A helical protein surface that mixes oily side chains with charged ones poses a double problem: a binder must shield the hydrocarbon from water without burying charges that have no partner. Here the surface belongs to an LpdD-like chaperone-like domain-containing protein from a Deltaproteobacteria bacterium, and the binder is a nanobody. All structures are computer predictions, and every effect on binding is estimated from them, not measured.

Target sequence: MAEGPWQVSERKGRLEVTAWVKALGEDLVVLLFGGAKPHIGAVGMAEPRPSLRDPKEISATSSVFTFLGHKEDVVAKAVAEDLAKALNRKVVVVAGMHWEGLREEEVEEVLRLCEALTRRIIEGFGGEV

Starting nanobody: QVQLQESGGGLVQSGGSLRLSCAASRNSSINLGTGWYRQAPGNQRELVASIVSLLGINYVDSVKGRFTISRDIAENTVYLQMNSLNPEDTAVYYCKGYFWSGGVFSTYWGKGTQVTVSS

Folding the sequences together gives this model.
């Protein structure tokens, strides 16, 4: 199960986000999608490294490539960074999410759902949050 | 803790162009995006254009086709390209940043930059 592939979802009302998770050896691939039209909007990438402040702590270097505007770029990058730090693994997150008429307060809820999925992925690999 | 700095304002003749920039200072929060607002003397501050994660890009009708909002993630900067300016666009332009950190959604305003369009 932990090495994948497997799926988990989080939902609040009409907002549902799904993570598809697969380990590629030591590395991790996550597909993060939600809404009416799954697609590829952005690719977030993160690589773990020792923290400059405390070499015993794990930090991460991250980047993102965006295909269509700025919709999923921030989320893809953030999730990749959090997973890389928590799991000490190279991570790629491919994100595609779309809801018609999405409101500003619903963005907050999507972010909470993505954070919950991130915790579940970390727990699935025996990491701590 | 986030500081936003607008630049690019000034005086321009009708029909001209300006490009505004909104740069965010060093911060550890997730930068969800930016909205550009404007306020003419005696009026309420109004949305002009925004680019916000998951919400996409939005423009008020009066600027559609003339203004273009864009984002440089590497430079942590949002731009507003303003073309075909007319005197009705005269206002102080403010950027509003949207940030997420540890379950907390926060917004910050820049100090504003004056745009004056002469006839």
């Amino acid at each position: 199960m932990a090495e994948g592939p497997w799926q988990v979802s989080e939902r609040k009302g009409r907002l549902e986000v799904t993570a598809w998770v697969k380990a590629l050896g030591e590395d991790l691939v996550v597909l993060l999608f939600g809404g009416a039209k799954p697609h590829i909007g952005a690719v977030g990438m993160a690589e773990p490294r020792p923290s400059l402040r405390d070499p015993k702590e794990i930090s991460a270097t991250s980047s993102v490539f965006t295909f269509l505007g700025h919709k999923e770029d921030v989320v893809a990058k953030a999730v990749a960074e959090d997973l890389a730090k928590a799991l000490n693994r190279k991570v790629v997150v491919v994100a595609g999410m779309h809801w018609e008429g999405l409101r500003e307060e619903e963005v907050e809820e999507v972010l909470r759902l993505c954070e919950a999925l991130t915790r579940r992925i970390i727990e699935g690999f025996g990491g701590e949050v | 803790q986030v500081q936003l700095q607008e630049s690019g304002g000034g005086l321009v003749q009708s029909g001209g162009s300006l490009r505004l920039s909104c740069a965010a200072s060093r911060n550890s929060s997730i930068n969800l995006g930016t909205g550009w607002y404007r306020q003419a003397p005696g009026n309420q501050r109004e949305l002009v254009a925004s680019i916000v994660s998951l919400l996409g890009i939005n423009y008020v009708d009066s600027v559609k086709g003339r203004f273009t909002i864009s984002r440089d993630i590497a430079e942590n900067t949002v731009y507003l390209q303003m073309n075909s300016l007319n005197p009705e666009d005269t206002a102080v332009y403010y950027c509003k940043g949207y940030f997420w950190s540890g379950g907390v959604f926060s917004t910050y305003w820049g100090k504003g930059t004056q745009v004056t369009v002469s006839s």

Residues are numbered sequentially along each chain, without an antibody scheme. In the starting model, the binder's CDR1 loop sets Ile30 and Leu32 against the target's Val74. In CDR2, Ser53 and Leu54 hydrogen-bond to the backbone of target Lys71, while Leu55 lies against target Leu102 and Val107. In CDR3, Tyr98 meets target Glu104, and Trp100 covers target Leu111 and Glu115. This design is the first lead, and each variant is made from the current lead and compared with it.

If the binder acquires both isoleucine 51 to serine and serine 53 to lysine, the complex is predicted to be less stable. In CDR2, Ile51 has no steady target contact, whereas Ser53 bonds to the target's Lys71 backbone and touches Val74. The variant cannot be placed reliably on the target. Lysine may fit poorly, or losing isoleucine may loosen the loop's support; the pair cannot separate these possibilities.

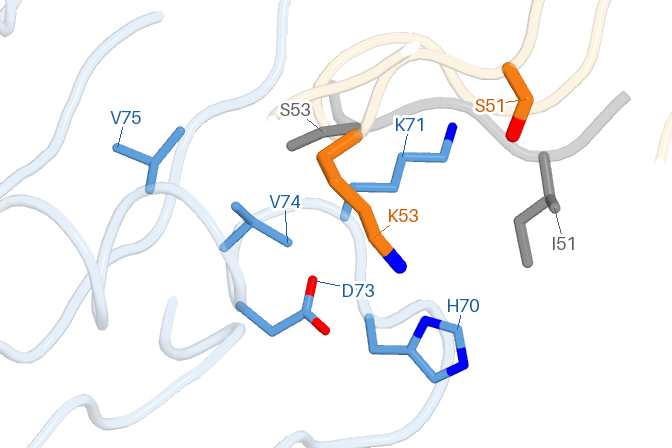
Ile51 to serine and Ser53 to lysine near target Lys71 and Val74, with old side chains gray, new ones orange and target residues blue. These views use one predicted model apiece and draw its polar contacts as dashes; some don't hold up in repeat predictions, and the text doesn't count them.

Tyrosine in place of tryptophan 100 signals a possible loss of predicted affinity. It keeps the packing on target Leu111 and Glu115 and even adds a hydrogen bond to Glu115. That bond apparently fails to make up for the broader indole ring.

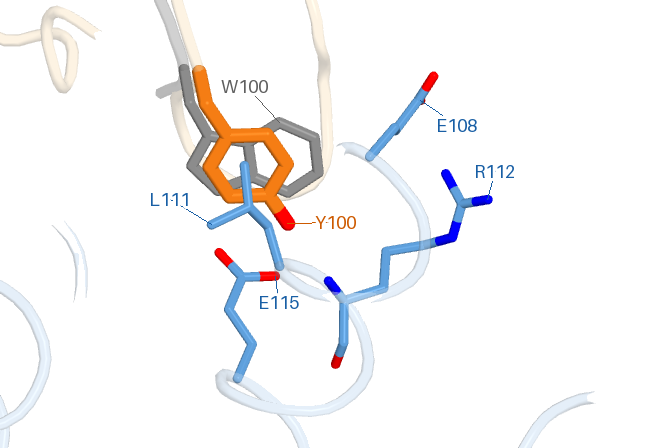
Trp100 to tyrosine beside target Leu111 and Glu115.

Serine 53 to asparagine leaves modelled binding about the same. The amide keeps serine's contacts and adds hydrogen bonds to the target's Asp73 and Val75 backbone. Elsewhere, binder Ser50 and Leu54 gain contacts while Ile30 leaves target Val74. The new bonds may merely replace bonds to water, and the lead is unchanged.

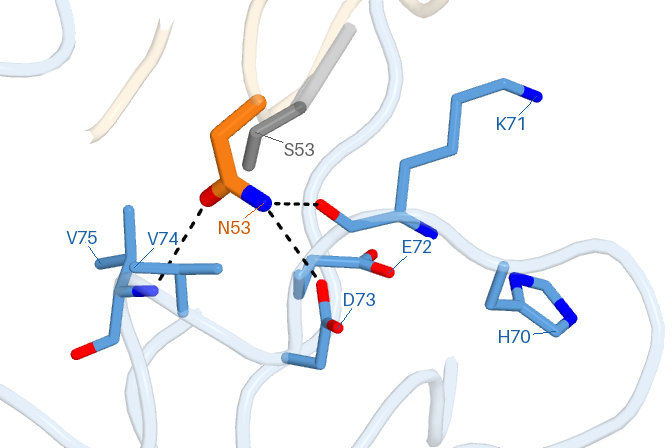
Ser53 to asparagine among target Lys71, Asp73, Val74 and Val75.

Glycine 103 to phenylalanine is likely a wash for predicted binding. This CDR3 glycine only grazes target Glu115. Phenylalanine packs against target Asp82, Ala86, Ile122 and Val129, and its backbone bonds to Asp82 and Arg119. The contacts do not explain why so much added surface brings no gain, and the substitution is not kept.

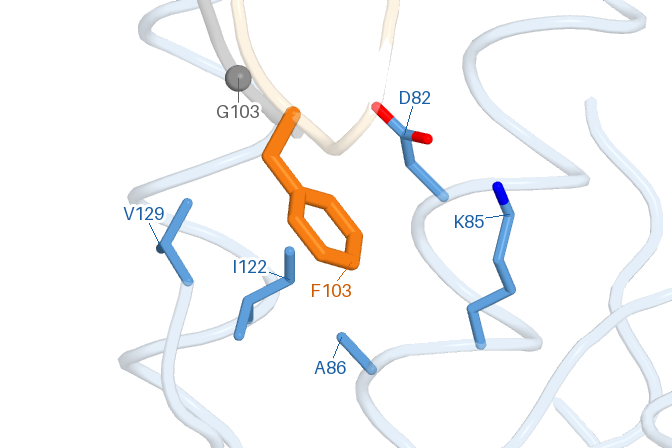
Gly103 to phenylalanine near target Asp82, Ala86, Ile122 and Val129, with the old binder laid onto the new pose.

With serine 53 to tyrosine and tryptophan 100 to methionine together, the computed complex is far less stable. The original residues engage opposite parts of the site, around target Lys71 and Glu115, and the variant finds no dependable binding arrangement. Crowding in CDR2 and lost ring surface in CDR3 are both plausible causes.

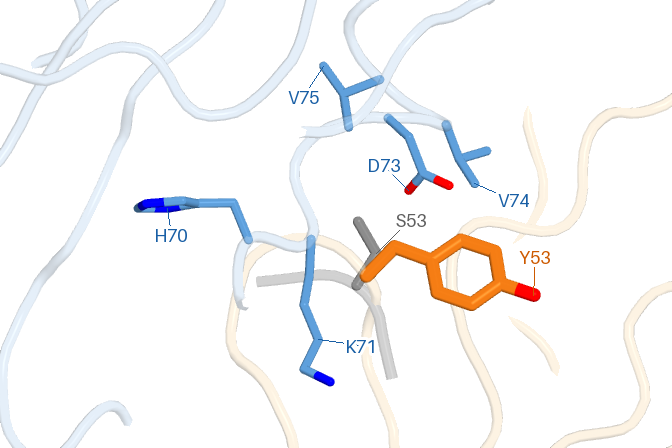
Ser53 to tyrosine near target Lys71 and Val74.

Tryptophan 100 to methionine alone carries a possible cost in predicted affinity. Again the model settles on no trustworthy complex, suggesting that a flexible chain cannot replace the flat ring over target Leu111 and Glu115. The loss is smaller than with the preceding pair, so Tyr53 probably added harm there.

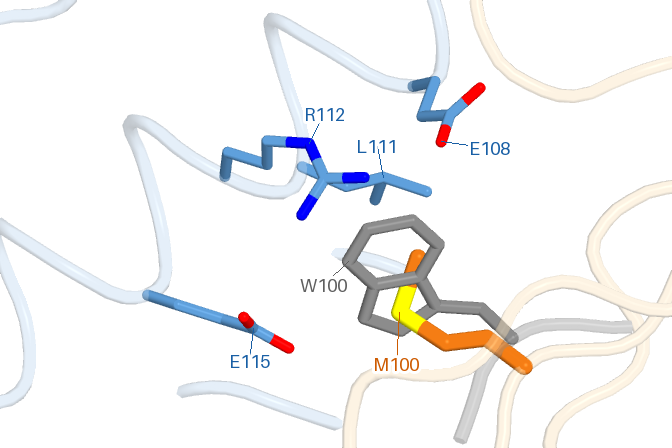
Trp100 to methionine near target Leu111 and Glu115, with the variant laid onto the earlier design's pose.

Tyrosine 98 to leucine makes predicted binding far stronger, and this variant becomes the current lead. Tyrosine lies against target Glu104; leucine rests on Glu108 instead. Binder Ser50 now hydrogen-bonds to Glu104 and Leu54 reaches target Glu72, while the contacts of Ile30 with target Val74 and of Leu54 with target Val75 lapse. Those new contacts also appeared with Asn53 without benefit, so the likelier explanation is that the compact leucine lets the nanobody seat itself better.

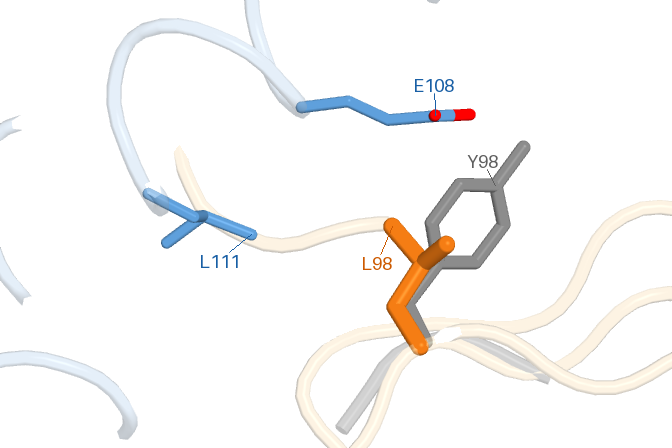
Tyr98 to leucine beside target Glu108 and Leu111, with the old binder laid onto the new pose.

Glycine 56 to glutamine probably makes no difference to computed affinity. A glancing CDR2 contact with target Lys71 becomes a hydrogen bond to the target's Gly69 backbone, and binder Asn58 bonds to target Glu104. These bonds presumably compete with water and earn little, so glycine stays.

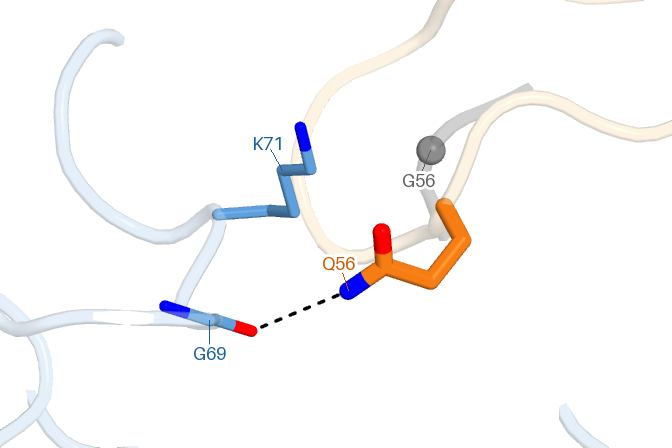
Gly56 to glutamine near target Gly69 and Lys71.

Should the binder take tryptophan 100 to leucine, the complex is expected to be far less stable. In the current lead the indole lies against target Ala78, Val79, Cys114 and Glu115, spanning two helices, and hydrogen-bonds to Asp82. Leucine has neither that reach nor a side-chain donor, which may be why no convincing complex emerges.

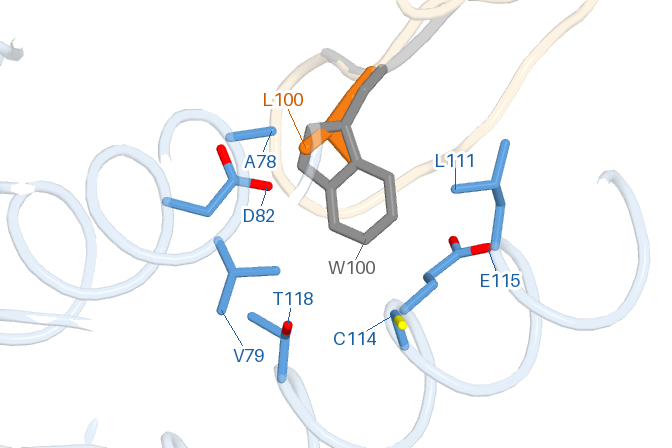
Trp100 to leucine among target Ala78, Val79, Asp82, Cys114 and Glu115.

Leucine 98 to histidine, paired with glycine 102 to leucine, points to a possible large drop in predicted affinity. Histidine still rests on target Glu108, and the new CDR3 leucine only brushes target Asp82 and Lys85. Binder Val52 replaces Leu55 against target Glu104. Such modest contact changes do not explain the loss; a polar ring at 98 or a less flexible backbone at 102 could be responsible.

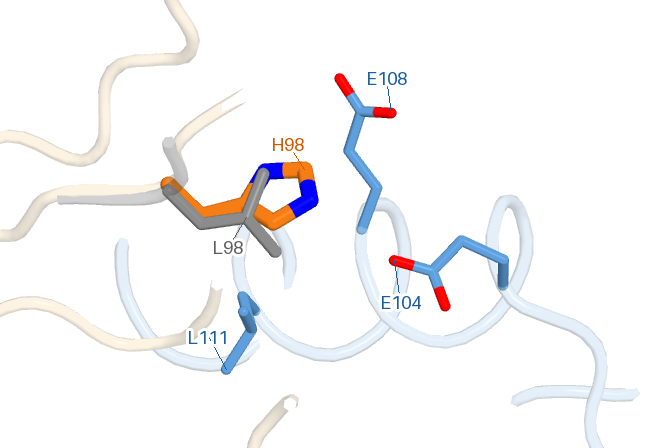
Leu98 to histidine near target Glu104, Glu108 and Leu111.

Asparagine 58 to tyrosine weakens modelled binding. The CDR2 asparagine lightly touches target Glu104, whereas tyrosine finds no lasting partner. Binder Ser53 and Leu54 regain contacts with the target's Lys71 backbone and Val75, which suggests a shifted loop but leaves the decline unexplained.

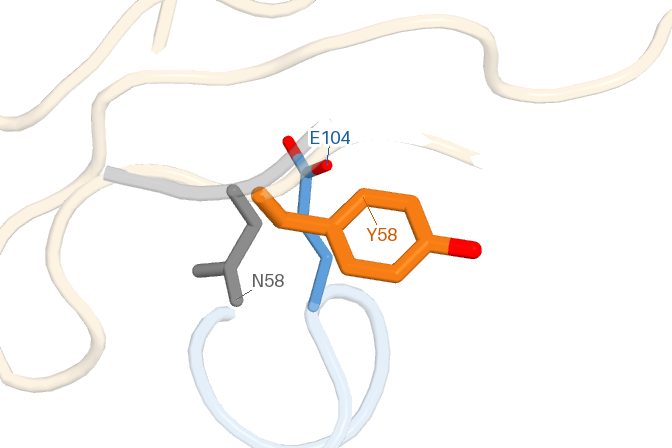
Asn58 to tyrosine near target Glu104.

Serine 53 to leucine with leucine 55 to isoleucine is likely a major setback for predicted binding. Ser53 only skims the target in this lead, while leucine presses on target Glu72, Val75 and Leu111. Ile55 keeps the contacts with target Leu102, Glu104 and Val107 and adds Arg103. However, binder Phe105 loses its packing on target Glu115, so the reshaped CDR2 may pry CDR3 away. Neither substitution can be blamed alone.

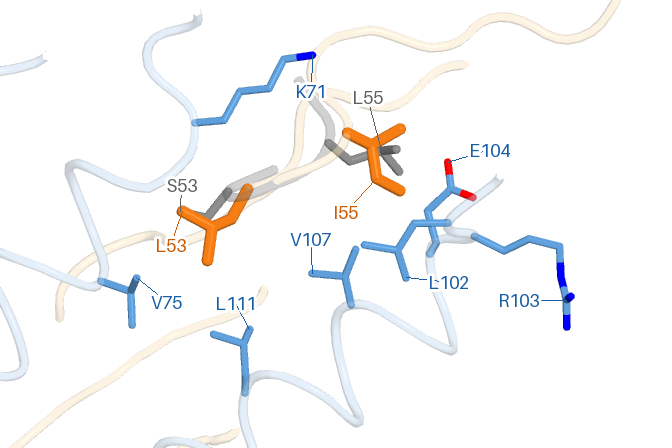
Ser53 to leucine and Leu55 to isoleucine near target Val75, Leu102, Val107 and Leu111.

Once the binder has isoleucine 30 to threonine, the complex is predicted to be more stable, and this becomes the current lead. Isoleucine packs against target Ala78, while threonine scarcely reaches Val74. Contacts alone do not account for the gain. A smaller, polar side chain may simply suit this edge of the interface.

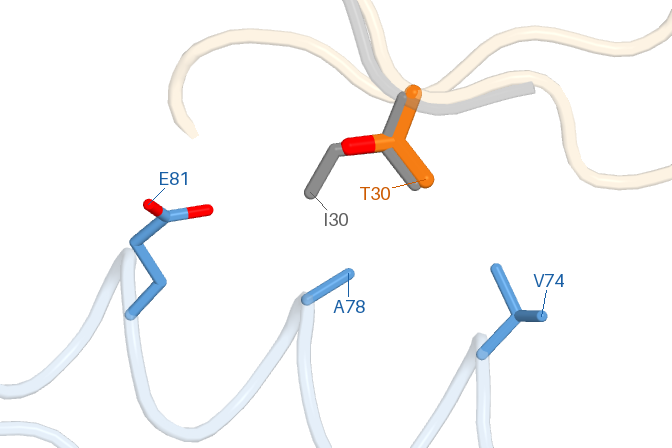
Ile30 to threonine near target Val74, Ala78 and Glu81.

Leucine 32 to asparagine raises the prospect of a large loss in computed affinity. This CDR1 leucine sits among target Val74, Val75 and Leu111. Asparagine, similar in size, keeps Val74 and Leu111 but loses Val75. Its amide probably gives up water without finding a polar partner among these hydrocarbon side chains.

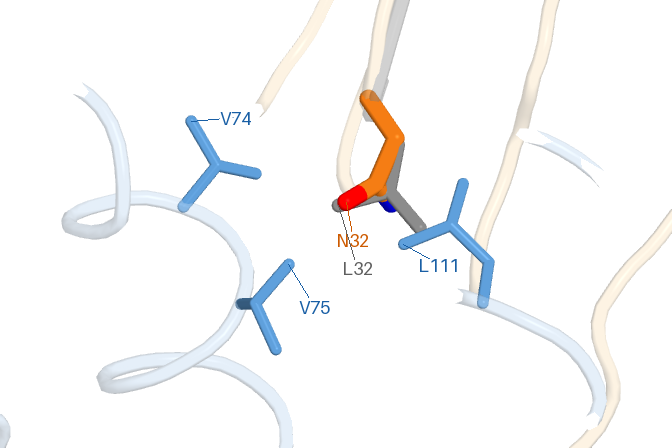
Leu32 to asparagine among target Val74, Val75 and Leu111.

Leucine 98 to tyrosine together with glycine 102 to arginine makes predicted binding weaker. Tyrosine leaves target Glu108 to pack and hydrogen-bond at Glu104, which binder Leu55 no longer touches. Arginine, like glycine, only grazes target Asp82 and forms no salt bridge. The result agrees with the earlier preference for leucine at 98, although arginine may contribute.

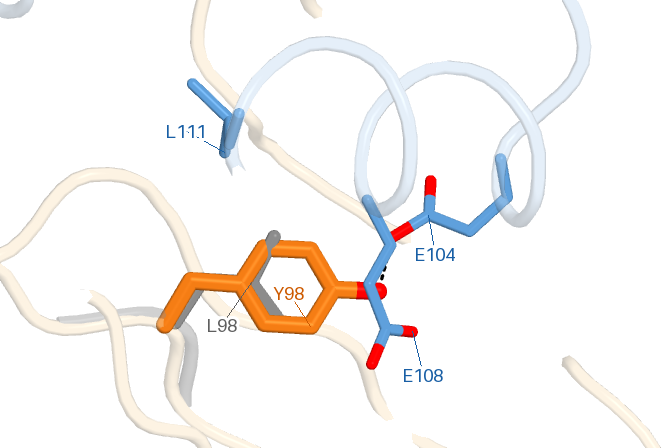
Leu98 to tyrosine near target Glu104 and Glu108.

Glycine 35 to asparagine is likely neutral for modelled binding. This CDR1 position goes from no steady contact to packing and hydrogen bonding at target Glu104, and binder Trp100 adds target Thr118. The cost of stripping water from the carboxylate may cancel the benefit, and glycine is retained.

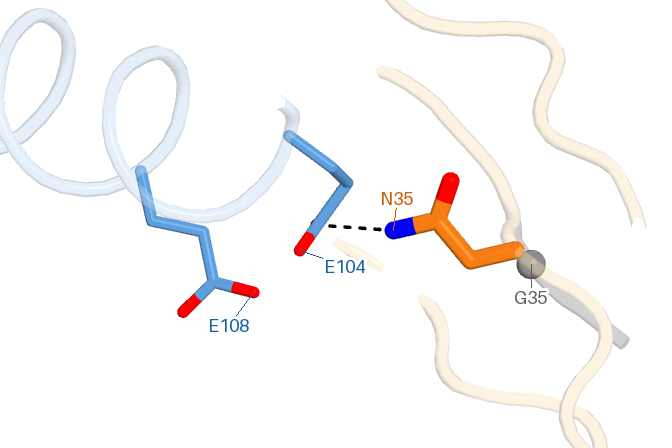
Gly35 to asparagine near target Glu104 and Glu108.

Given glycine 103 to alanine and valine 104 to threonine, the complex is expected to be more stable, and both are carried forward. Alanine keeps glycine's backbone bond to target Asp82, adds one to Arg119 and packs against Thr118. Binder Val104 hardly touches target Glu115, whereas threonine, similar in shape, hydrogen-bonds to Arg119. The pair plausibly secures the CDR3 tip, though the credit cannot be divided.

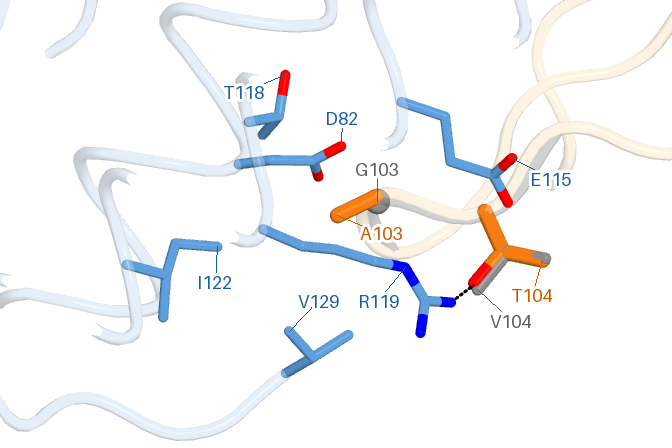
Gly103 to alanine and Val104 to threonine near target Asp82, Thr118 and Arg119.

This last variant is the best overall, combining Thr30, Leu98, Ala103 and Thr104. Its interface is modelled with confidence, and its predicted binding is far better than that of the starting design.

Final nanobody: QVQLQESGGGLVQSGGSLRLSCAASRNSSTNLGTGWYRQAPGNQRELVASIVSLLGINYVDSVKGRFTISRDIAENTVYLQMNSLNPEDTAVYYCKGLFWSGATFSTYWGKGTQVTVSS

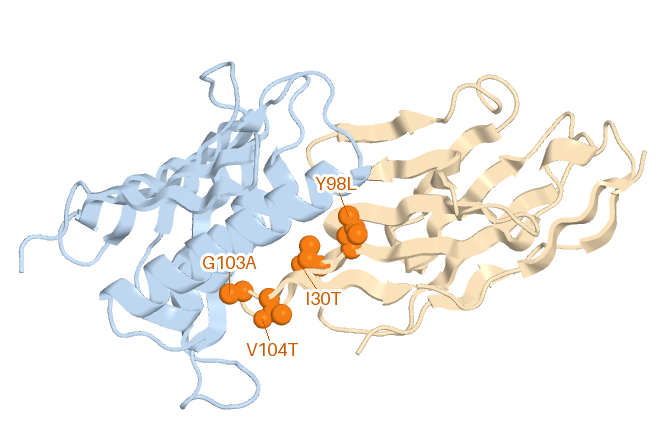
The final complex, with the target pale blue, the binder pale orange and side chains that differ from the start as orange spheres.

For this target, the predictions favor a nonpolar core with well-placed polar partners around it. The binder needs tryptophan at 100 to span the helices and bond to target Asp82, a hydrophobic residue such as leucine at 32 against target Val74 and Leu111, and compact leucine at 98 against target Glu108. Small residues suit the edges: threonine at 30, and alanine with threonine at 103 and 104 beside target Arg119.

The final model also relies on contacts not tested individually. Binder Leu54 pairs its backbone with target Lys71 and packs on Met97 and Val110, while binder Val52 and Leu55 cover target Val107. Binder Leu47 and Ser50 meet target Glu104, Lys96 forms a salt bridge with target Glu108, and Phe105 lies along target Leu111, Arg112 and Glu115.

The predictions argue against smaller replacements for Trp100, an amide at 32 and tyrosine at 58 or 98. Large residues at 53 and replacements for Gly102 are suspect, though seen only in paired substitutions. Extra hydrogen bonds from 35, 53 or 56 bring no predicted gain, so a new contact alone is no reason to keep a substitution.